Nanobody design against a phage gp6-like head-tail connector protein

The target is a phage gp6-like head-tail connector protein from Macrococcus.

Target sequence: MELEKVKTWLKIDGPDFDDEILDLISEAQSELLLSGVPNVEETDPAYPLYRKALKYIITRDFESRGMEDVEDKTLTSLVLKLKASVGS

Starting nanobody, numbered sequentially rather than by an antibody scheme: EVQLQESGGGLVQAGGSLRLSCAASGRPIRDYAMGWFRQAPGKEREFVAEIGRTGGRTYYADSVKGRFTISRDNAKNTVYLQMNSLKPEDTAVYYCAAFDYSALLWDYWGQGTQVTVSS

Co-folded model of the target and the binder:
């Protein structure tokens, strides 16, 4: 996932947030790893759902700017679907 | 192509401390989020800690929060993992890794260094 694609998702122009966005990308993947979703390569049939989960996490964390969420039912649902798709 | 080499593993008593180093070559680590993973015998490799490109953001597995500290020195092209209050459950091979933003994977790995915590 390229930095410019994420900037388009977030409707960000210019480089002011580049370092933050790059860190949010790697952190989103790490959150999925900690939730039991392994790395998913682009050739895997589960990749579209994996990319959707990353987009969700990056957007959530960028917009909240570090505010804590007590519960995230949307992420929980995505994680469960991904585990069913990649775990077999 | 970034190449990674871990060092600093060894045998330590429970409650002790150990500092791991990861020397990088081929590419500057300032271009990468850097992380530590570990793999105990018979288990899958698991995420331990991550530090962002600039070093201002860190992220830890719950099992190591408060005990382990990741840091980076971009001038020395090196990443560190300070491990305090070690437990037998921390026994594993520890791997340094760098994140590939194009592939969305921890794609670059070192060879690993063994950490053994005796009770």
């Amino acid at each position: 996932m390229e930095l410019e694609k994420v900037k388009t998702w977030l409707k960000i122009d210019g480089p002011d947030f580049d370092d933050e966005i790059l860190d949010l990308i790697s952190e989103a993947q790490s959150e999925l790893l900690l939730s039991g979703v392994p790395n998913v390569e682009e050739t895997d049939p589960a990749y579209p759902l994996y990319r959707k989960a990353l987009k969700y996490i990056i957007t959530r964390d960028f917009e909240s700017r570090g505010m804590e969420d007590v519960e995230d039912k949307t992420l929980t649902s995505l994680v469960l679907k991904l585990k069913a798709s990649v775990g077999s | 192509e970034v190449q990674l080499q871990e060092s600093g593993g060894g045998l330590v008593q429970a409650g002790g401390s150990l500092r791991l180093s990861c020397a990088a070559s081929g590419r500057p680590i300032r271009d990468y989020a850097m992380g530590w993973f570990r793999q105990a015998p018979g288990k899958e490799r698991e995420f331990v800690a991550e530090i962002g490109r600039t070093g201002g953001r860190t992220y830890y597995a719950d099992s190591v929060k408060g005990r382990f500290t990741i840091s980076r020195d971009n001038a020395k092209n090196t990443v560190y993992l300070q491990m305090n209050s070690l437990k037998p459950e921390d026994t594993a091979v520890y791997y340094c890794a760098a994140f590939d933003y194009s592939a969305l994977l921890w794609d670059y790995w070192g060879q690993g260094t063994q950490v053994t915590v005796s009770s």

All structures and outcomes here are computed predictions, and none has been measured in a lab.

Were the binder to take on p.Gly52Leu in CDR2 with p.Ser102Asp and p.Leu104Val in CDR3, as in the first trial, the predicted result would be better binding. Gly52 only grazes target Asp23, whereas Leu52 lies against both Asp23 and Glu27, plausibly filling a gap beside that helix. The loosely placed Leu104 gives way to a compact valine that rests on target Glu2 and Ile25 and makes a backbone hydrogen bond with Tyr50. Asp102 brushes target Met1 and Glu2, where serine has no lasting contact. Nearby, binder Thr54 and Tyr59 gain hydrogen bonds to target Asp23 and Glu27, while binder Glu50 and Arg57 lose some packing. No single substitution can be credited, and all three enter the working design.

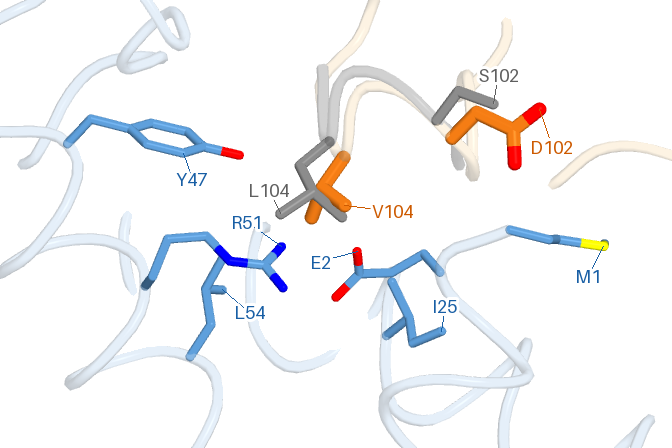
Binder p.Leu104Val and p.Ser102Asp near target Met1, Glu2, Ile25 and Leu54, with old side chains in gray, new ones in orange and target residues in blue. Here and below, any dashes link polar atoms that lie close in one sampled model; the discussion ignores those that don't recur across predictions.

In the p.Glu50His variant, the interaction with the target is predicted to strengthen. At this CDR2 position both side chains hydrogen-bond to target Ser26 and Ser30, one helical turn apart, but the histidine ring also packs against the two serines. Binder Thr54 settles onto target Asp23 as well. The closer fit may be what helps, at least in this sequence context. The working design takes His50.

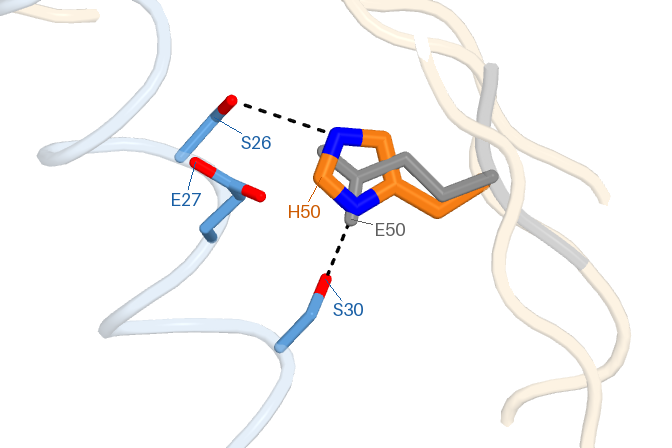
Binder p.Glu50His beside target Ser26, Glu27 and Ser30.

Combining p.Arg53Tyr in CDR2 with p.Phe99Tyr and p.Leu105Tyr in CDR3 appears to impair predicted binding severely. In the working design, Arg53 forms a salt bridge with target Asp19 and leans on Leu22, Phe99 covers target Ile25, Ser26 and Gln29, and Leu105 meets target Asn39. The variant cannot be placed reliably, so its contacts are unknown. Losing the charge opposite Asp19 is one likely cost, and the added hydroxyl at binder position 99 may be another. The substitutions are dropped.

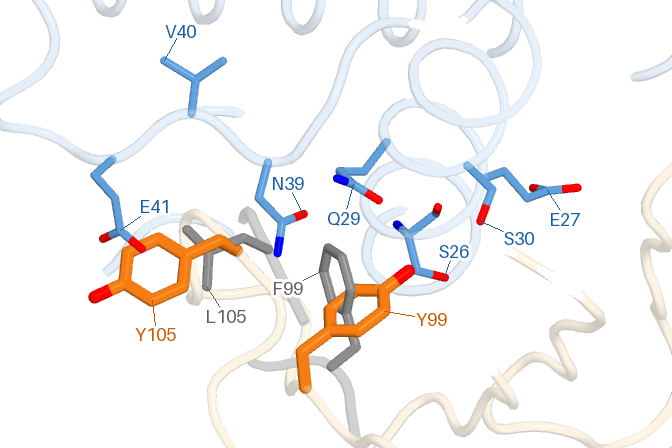
Binder p.Phe99Tyr and p.Leu105Tyr overlaid on the earlier design's pose, near target Ser26, Gln29 and Asn39.

With p.Thr54His and p.Tyr59Arg in CDR2 and p.Leu105Trp in CDR3, the expected result would be a large loss of binding. Binder Thr54 normally sits against target Asp19 and Asp23 and hydrogen-bonds to the latter, while binder Tyr59 both packs and hydrogen-bonds with target Glu27. This trial removes both hydroxyls and puts a much larger ring at the position facing target Asn39. No dependable complex emerges to show which change matters, and the working design stands.

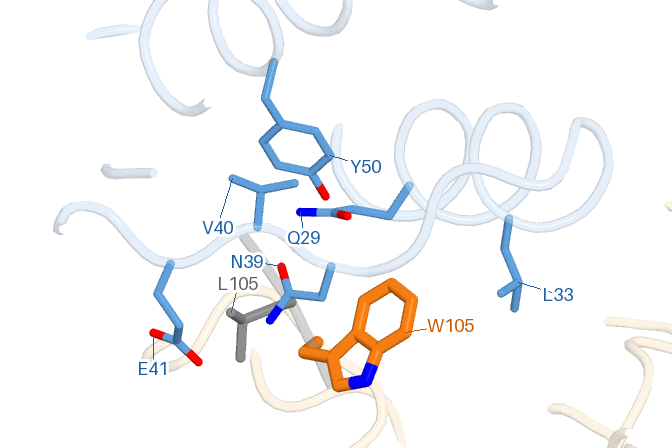
Binder p.Leu105Trp with target Gln29, Leu33, Asn39 and Tyr50.

In the variant carrying p.Gly56Arg and p.Leu105Ala, the modelled interaction is strengthened. Gly56 in CDR2 has no stable partner, but arginine reaches target Asp23 and forms a salt bridge, a natural match for this acidic helix. Ala105 retains only a glancing contact with target Asn39. Binder Phe47 loses its packing against target Leu33, and binder Val104 its backbone hydrogen bond with target Tyr50. The new charge pair may outweigh these losses, though the trial does not separate it from the smaller side chain at 105. Both substitutions join the working design.

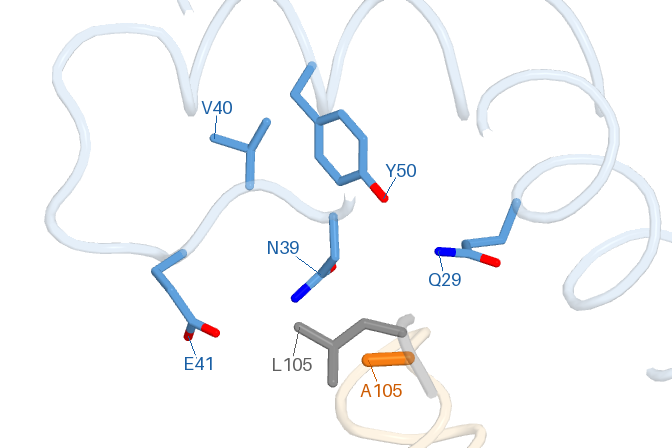
Binder p.Leu105Ala with target Gln29, Asn39 and Tyr50.

The pair p.Arg57His and p.Val104Ala appears to reduce predicted binding sharply. Arg57 in CDR2 makes a salt bridge with target Glu27, and Val104 by now nestles among target Glu2, Ile25, Gln29 and Leu54. Histidine is shorter than arginine and mostly neutral, and alanine would fill less of the valine's space. Either could account for the result, but the variant's position on the target is too uncertain to tell. Neither is kept.

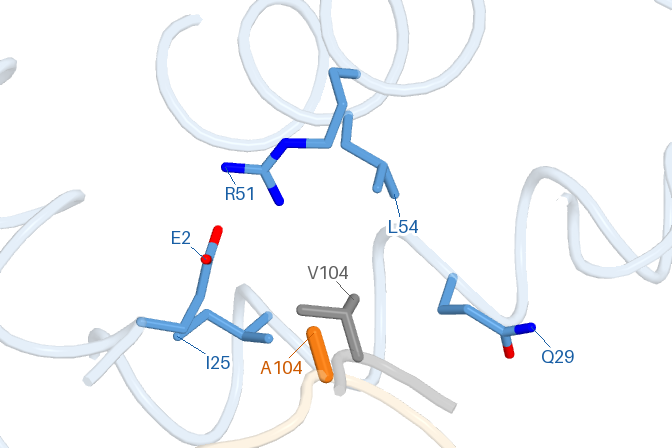
Binder p.Val104Ala overlaid on the earlier design's pose, among target Glu2, Ile25, Gln29 and Leu54.

Were the binder to adopt p.Thr54His and p.Tyr101His, the computed result would be a loss of binding. His54 makes no lasting contact, giving up threonine's packing on target Asp19 and Asp23 and its hydrogen bond to Asp23. In CDR3, Tyr101 spans target Leu22 and Ile25, while the smaller, more polar histidine reaches only Leu22. Binder Arg53 gains a salt bridge to target Asp23 and a hydrogen bond to the Asp19 backbone, apparently too little to compensate. The working design is unchanged.

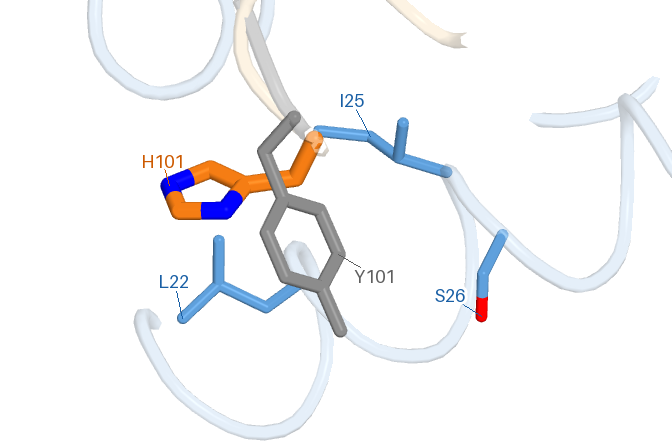
Binder p.Tyr101His beside target Leu22, Ile25 and Ser26.

In the variant with p.Leu52Ser, p.Arg57His and p.Val104Glu, the predicted interaction is greatly weakened. Each new residue nevertheless finds a partner. Ser52 hydrogen-bonds to target Asp23 but no longer covers Glu27, and His57 replaces the salt bridge to target Glu27 with a hydrogen bond and packing. Glu104 pairs with target Arg51 in place of valine's contacts, including those with the hydrophobic Ile25 and Leu54. Binder Arg56 also loses its salt bridge to target Asp23. New polar contacts, even with some gains elsewhere, seem a poor exchange for the original packing and charge pairs, and the variant is set aside.

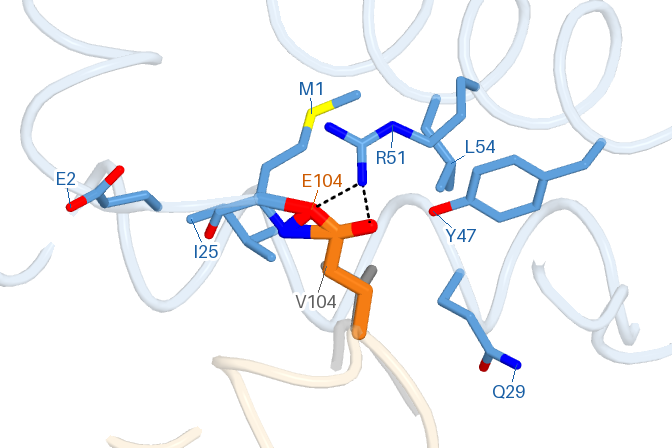
Binder p.Val104Glu among target Glu2, Ile25, Arg51 and Leu54.

Together, p.Tyr101Val and p.Val104Thr appear to impair modelled binding heavily. Both binder positions ordinarily touch target Ile25, with Tyr101 extending to Leu22 and Val104 to Leu54. Valine lacks tyrosine's reach, and threonine, though shaped like valine, brings a hydroxyl to a partly hydrophobic site. Poorer coverage of this patch is a reasonable inference, but there is no trustworthy structure to confirm it. The working design keeps Tyr101 and Val104.

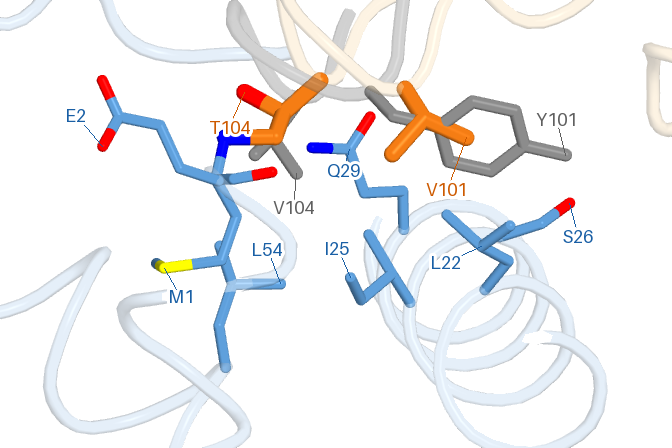
Binder p.Val104Thr and p.Tyr101Val with target Leu22, Ile25, Gln29 and Leu54.

If the binder took on p.Phe99Leu alone, the predicted result would be a large loss of binding. The phenylalanine ring lies across target Ile25, Ser26 and Gln29, and with leucine the binder has no well-defined placement. Because the substitution stands alone, the loss belongs to position 99. Hydrophobic character by itself seems insufficient, and the ring's broad, flat face probably matters. Phe99 stays.

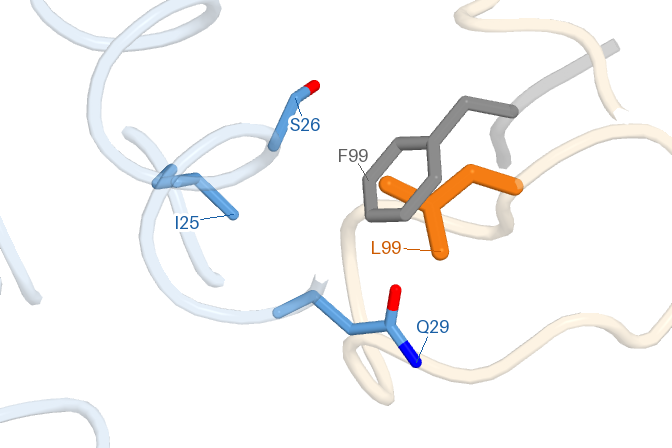
Binder p.Phe99Leu beside target Ile25, Ser26 and Gln29.

In the variant combining p.Arg57Lys, p.Tyr59Asn and p.Tyr101Trp, the computed interaction is much weaker. Binder Arg57 and Tyr59 normally converge on target Glu27. Lysine keeps the charge but not arginine's forked hydrogen-bonding group, and asparagine is far shorter than tyrosine. Tryptophan may also fit less well than tyrosine over target Leu22 and Ile25. These remain guesses, since the complex is not modelled with confidence, and none of the three is adopted.

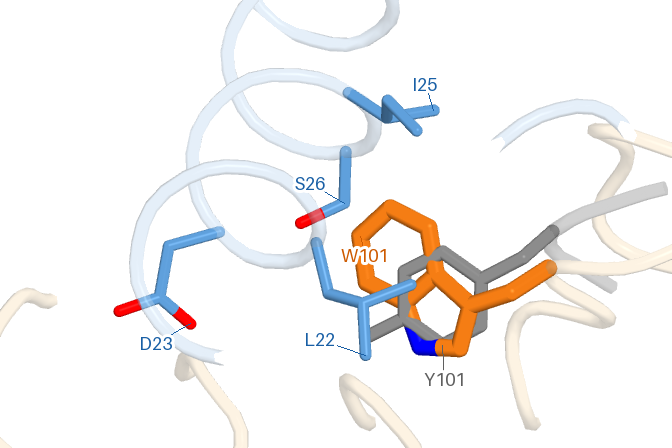
Binder p.Tyr101Trp overlaid on the earlier design's pose, near target Leu22, Asp23, Ile25 and Ser26.

The reversion p.His50Glu appears to have essentially no effect on predicted binding. Glutamate keeps the hydrogen bonds to target Ser26 and Ser30 and gives up the ring's packing against them. The advantage histidine shows in the second trial therefore seems to depend on the rest of the binder, for reasons the contacts do not reveal. His50 remains in the working design.

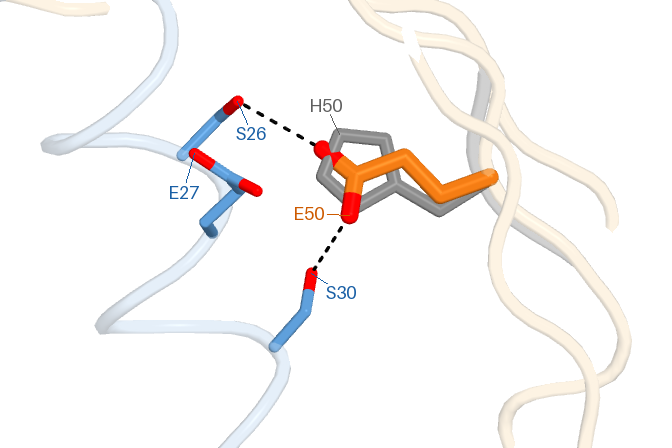
Binder p.His50Glu beside target Ser26, Glu27 and Ser30.

Were p.His50Glu joined by p.Leu52Gly and p.Arg56Ser, the expected result would be a steep loss of binding. Glu50 still bonds to both target serines, but Gly52 hardly reaches target Asp23 and leaves Glu27, and Ser56 offers nothing in place of the salt bridge to Asp23. Binder Thr54 and Tyr59 lose their hydrogen bonds to these same two acids, although a few other contacts form. Since p.His50Glu alone is about neutral, positions 52 and 56 are the likelier causes. The two hydrogen bonds arrive with Leu52 in the first trial, which suggests that it helps seat the loop. The variant is not carried forward.

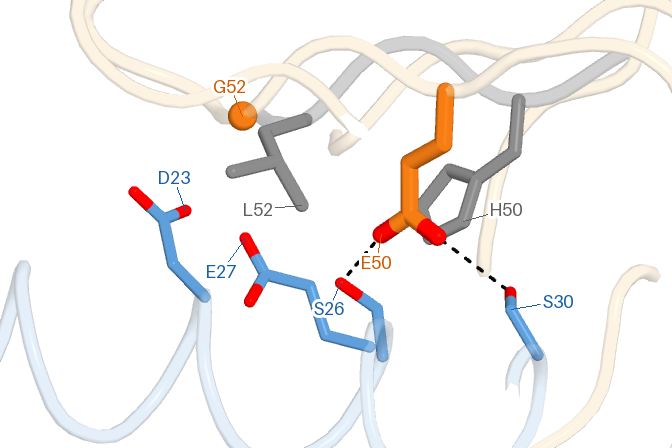
Binder p.His50Glu and p.Leu52Gly with target Asp23, Ser26, Glu27 and Ser30.

The set p.Arg53Ile, p.Phe99His and p.Val104Met appears to impair computed binding greatly. Ile53 lies against target Asp19, Leu22 and Asp23 but cannot form arginine's salt bridge. His99 and Met104 keep most of their predecessors' partners, though each trades packing on target Gln29 for a hydrogen bond, a backbone one in the case of Met104. Binder Arg56 switches from target Asp23 to Glu27, and framework Phe37 loses contact with target Leu33. Losing the salt bridges to both target aspartates may be a major cost, but no substitution is isolated. The working design is retained.

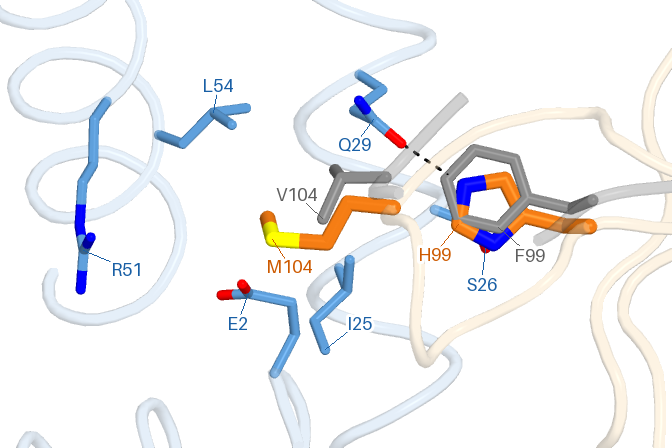
Binder p.Val104Met and p.Phe99His with target Glu2, Ile25, Ser26, Gln29 and Leu54.

In the variant with p.Tyr59Asn, p.Phe99Trp and p.Asp102Leu, the interaction is predicted to be far weaker. In the working design, Tyr59 bonds to target Glu27, Phe99 sits over target Ile25, Ser26 and Gln29, and Asp102 rests on target Met1. Asparagine may be too short and tryptophan too large for these roles. With no reliable arrangement of the two chains, neither idea can be checked, nor the leucine's effect judged. All three are discarded.

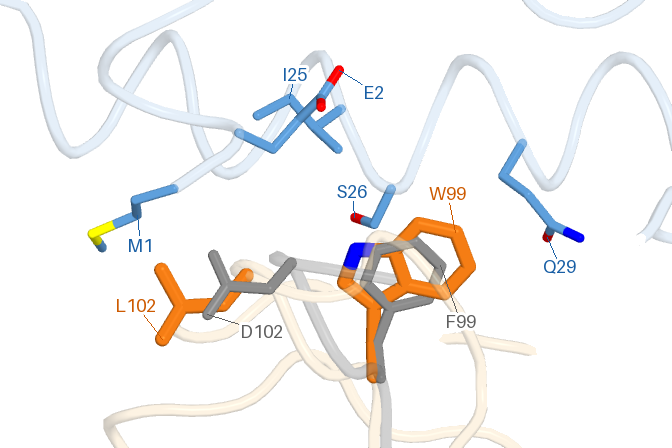
Binder p.Phe99Trp and p.Asp102Leu overlaid on the earlier design's pose, near target Met1, Ile25, Ser26 and Gln29.

Introducing p.Ala33Glu in CDR1 with p.Arg56Gly would bring a large predicted loss of binding. Ala33 just brushes target Ser26, so glutamate would add bulk and negative charge near an already acidic helix. Glycine at 56 removes the salt bridge to target Asp23. Both changes plausibly worsen the charge match, although the variant's placement is too doubtful to show this. Neither enters the working design.

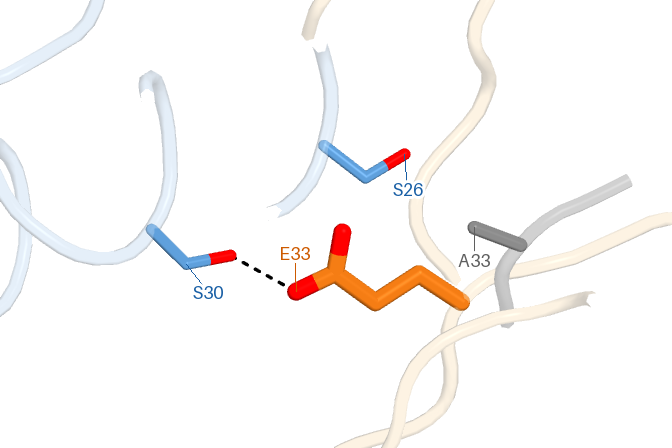
Binder p.Ala33Glu near target Ser26 and Ser30.

The best design overall is the working design reached in the fifth trial, carrying p.Glu50His, p.Gly52Leu, p.Gly56Arg, p.Ser102Asp, p.Leu104Val and p.Leu105Ala. It is predicted to bind far better than the starting nanobody, with moderate confidence in the modelled interface.

Final sequence: EVQLQESGGGLVQAGGSLRLSCAASGRPIRDYAMGWFRQAPGKEREFVAHILRTGRRTYYADSVKGRFTISRDNAKNTVYLQMNSLKPEDTAVYYCAAFDYDAVAWDYWGQGTQVTVSS

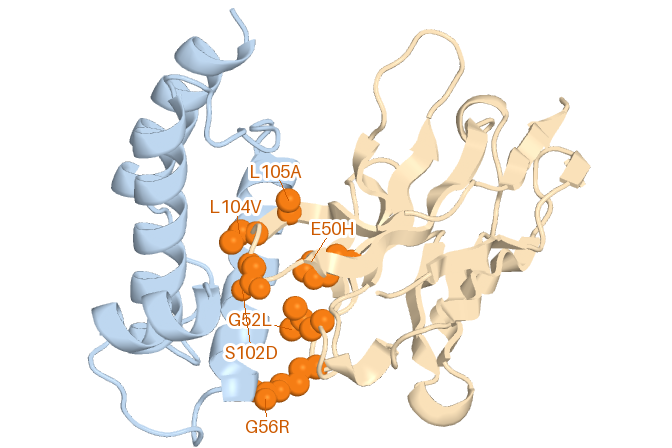
The whole final complex, with the target in pale blue, the binder in pale orange and the side chains that differ from the start as orange spheres.

Against this target, the predictions favor a CDR2 that meets the acidic helix with positive charge and close packing. Binder Arg53, Arg56 and Arg57 pair with target Asp19, Asp23 and Glu27 respectively, supported by a space-filling leucine at 52 and the hydrogen bonds of Thr54 and Tyr59. Binder position 50 suits a hydrogen-bonding partner for target Ser26 and Ser30, and histidine and glutamate do about equally well in the final context.

In CDR3, they favor closely fitted, largely nonpolar side chains around target Leu22, Ile25, Gln29 and Leu54: phenylalanine at 99, tyrosine at 101 and valine at 104, with alanine sufficient at 105. Binder Phe37, Phe47, Asp102 and Trp106 complete the interface at target Leu33, Leu34, Met1 and Gln29 respectively. The predictions argue against removing CDR2 arginines, resizing the CDR3 rings or making position 104 polar, even where new hydrogen bonds or salt bridges appear. The preference for phenylalanine over leucine at 99 is shown in isolation, while the other cautions are inferred from combined substitutions.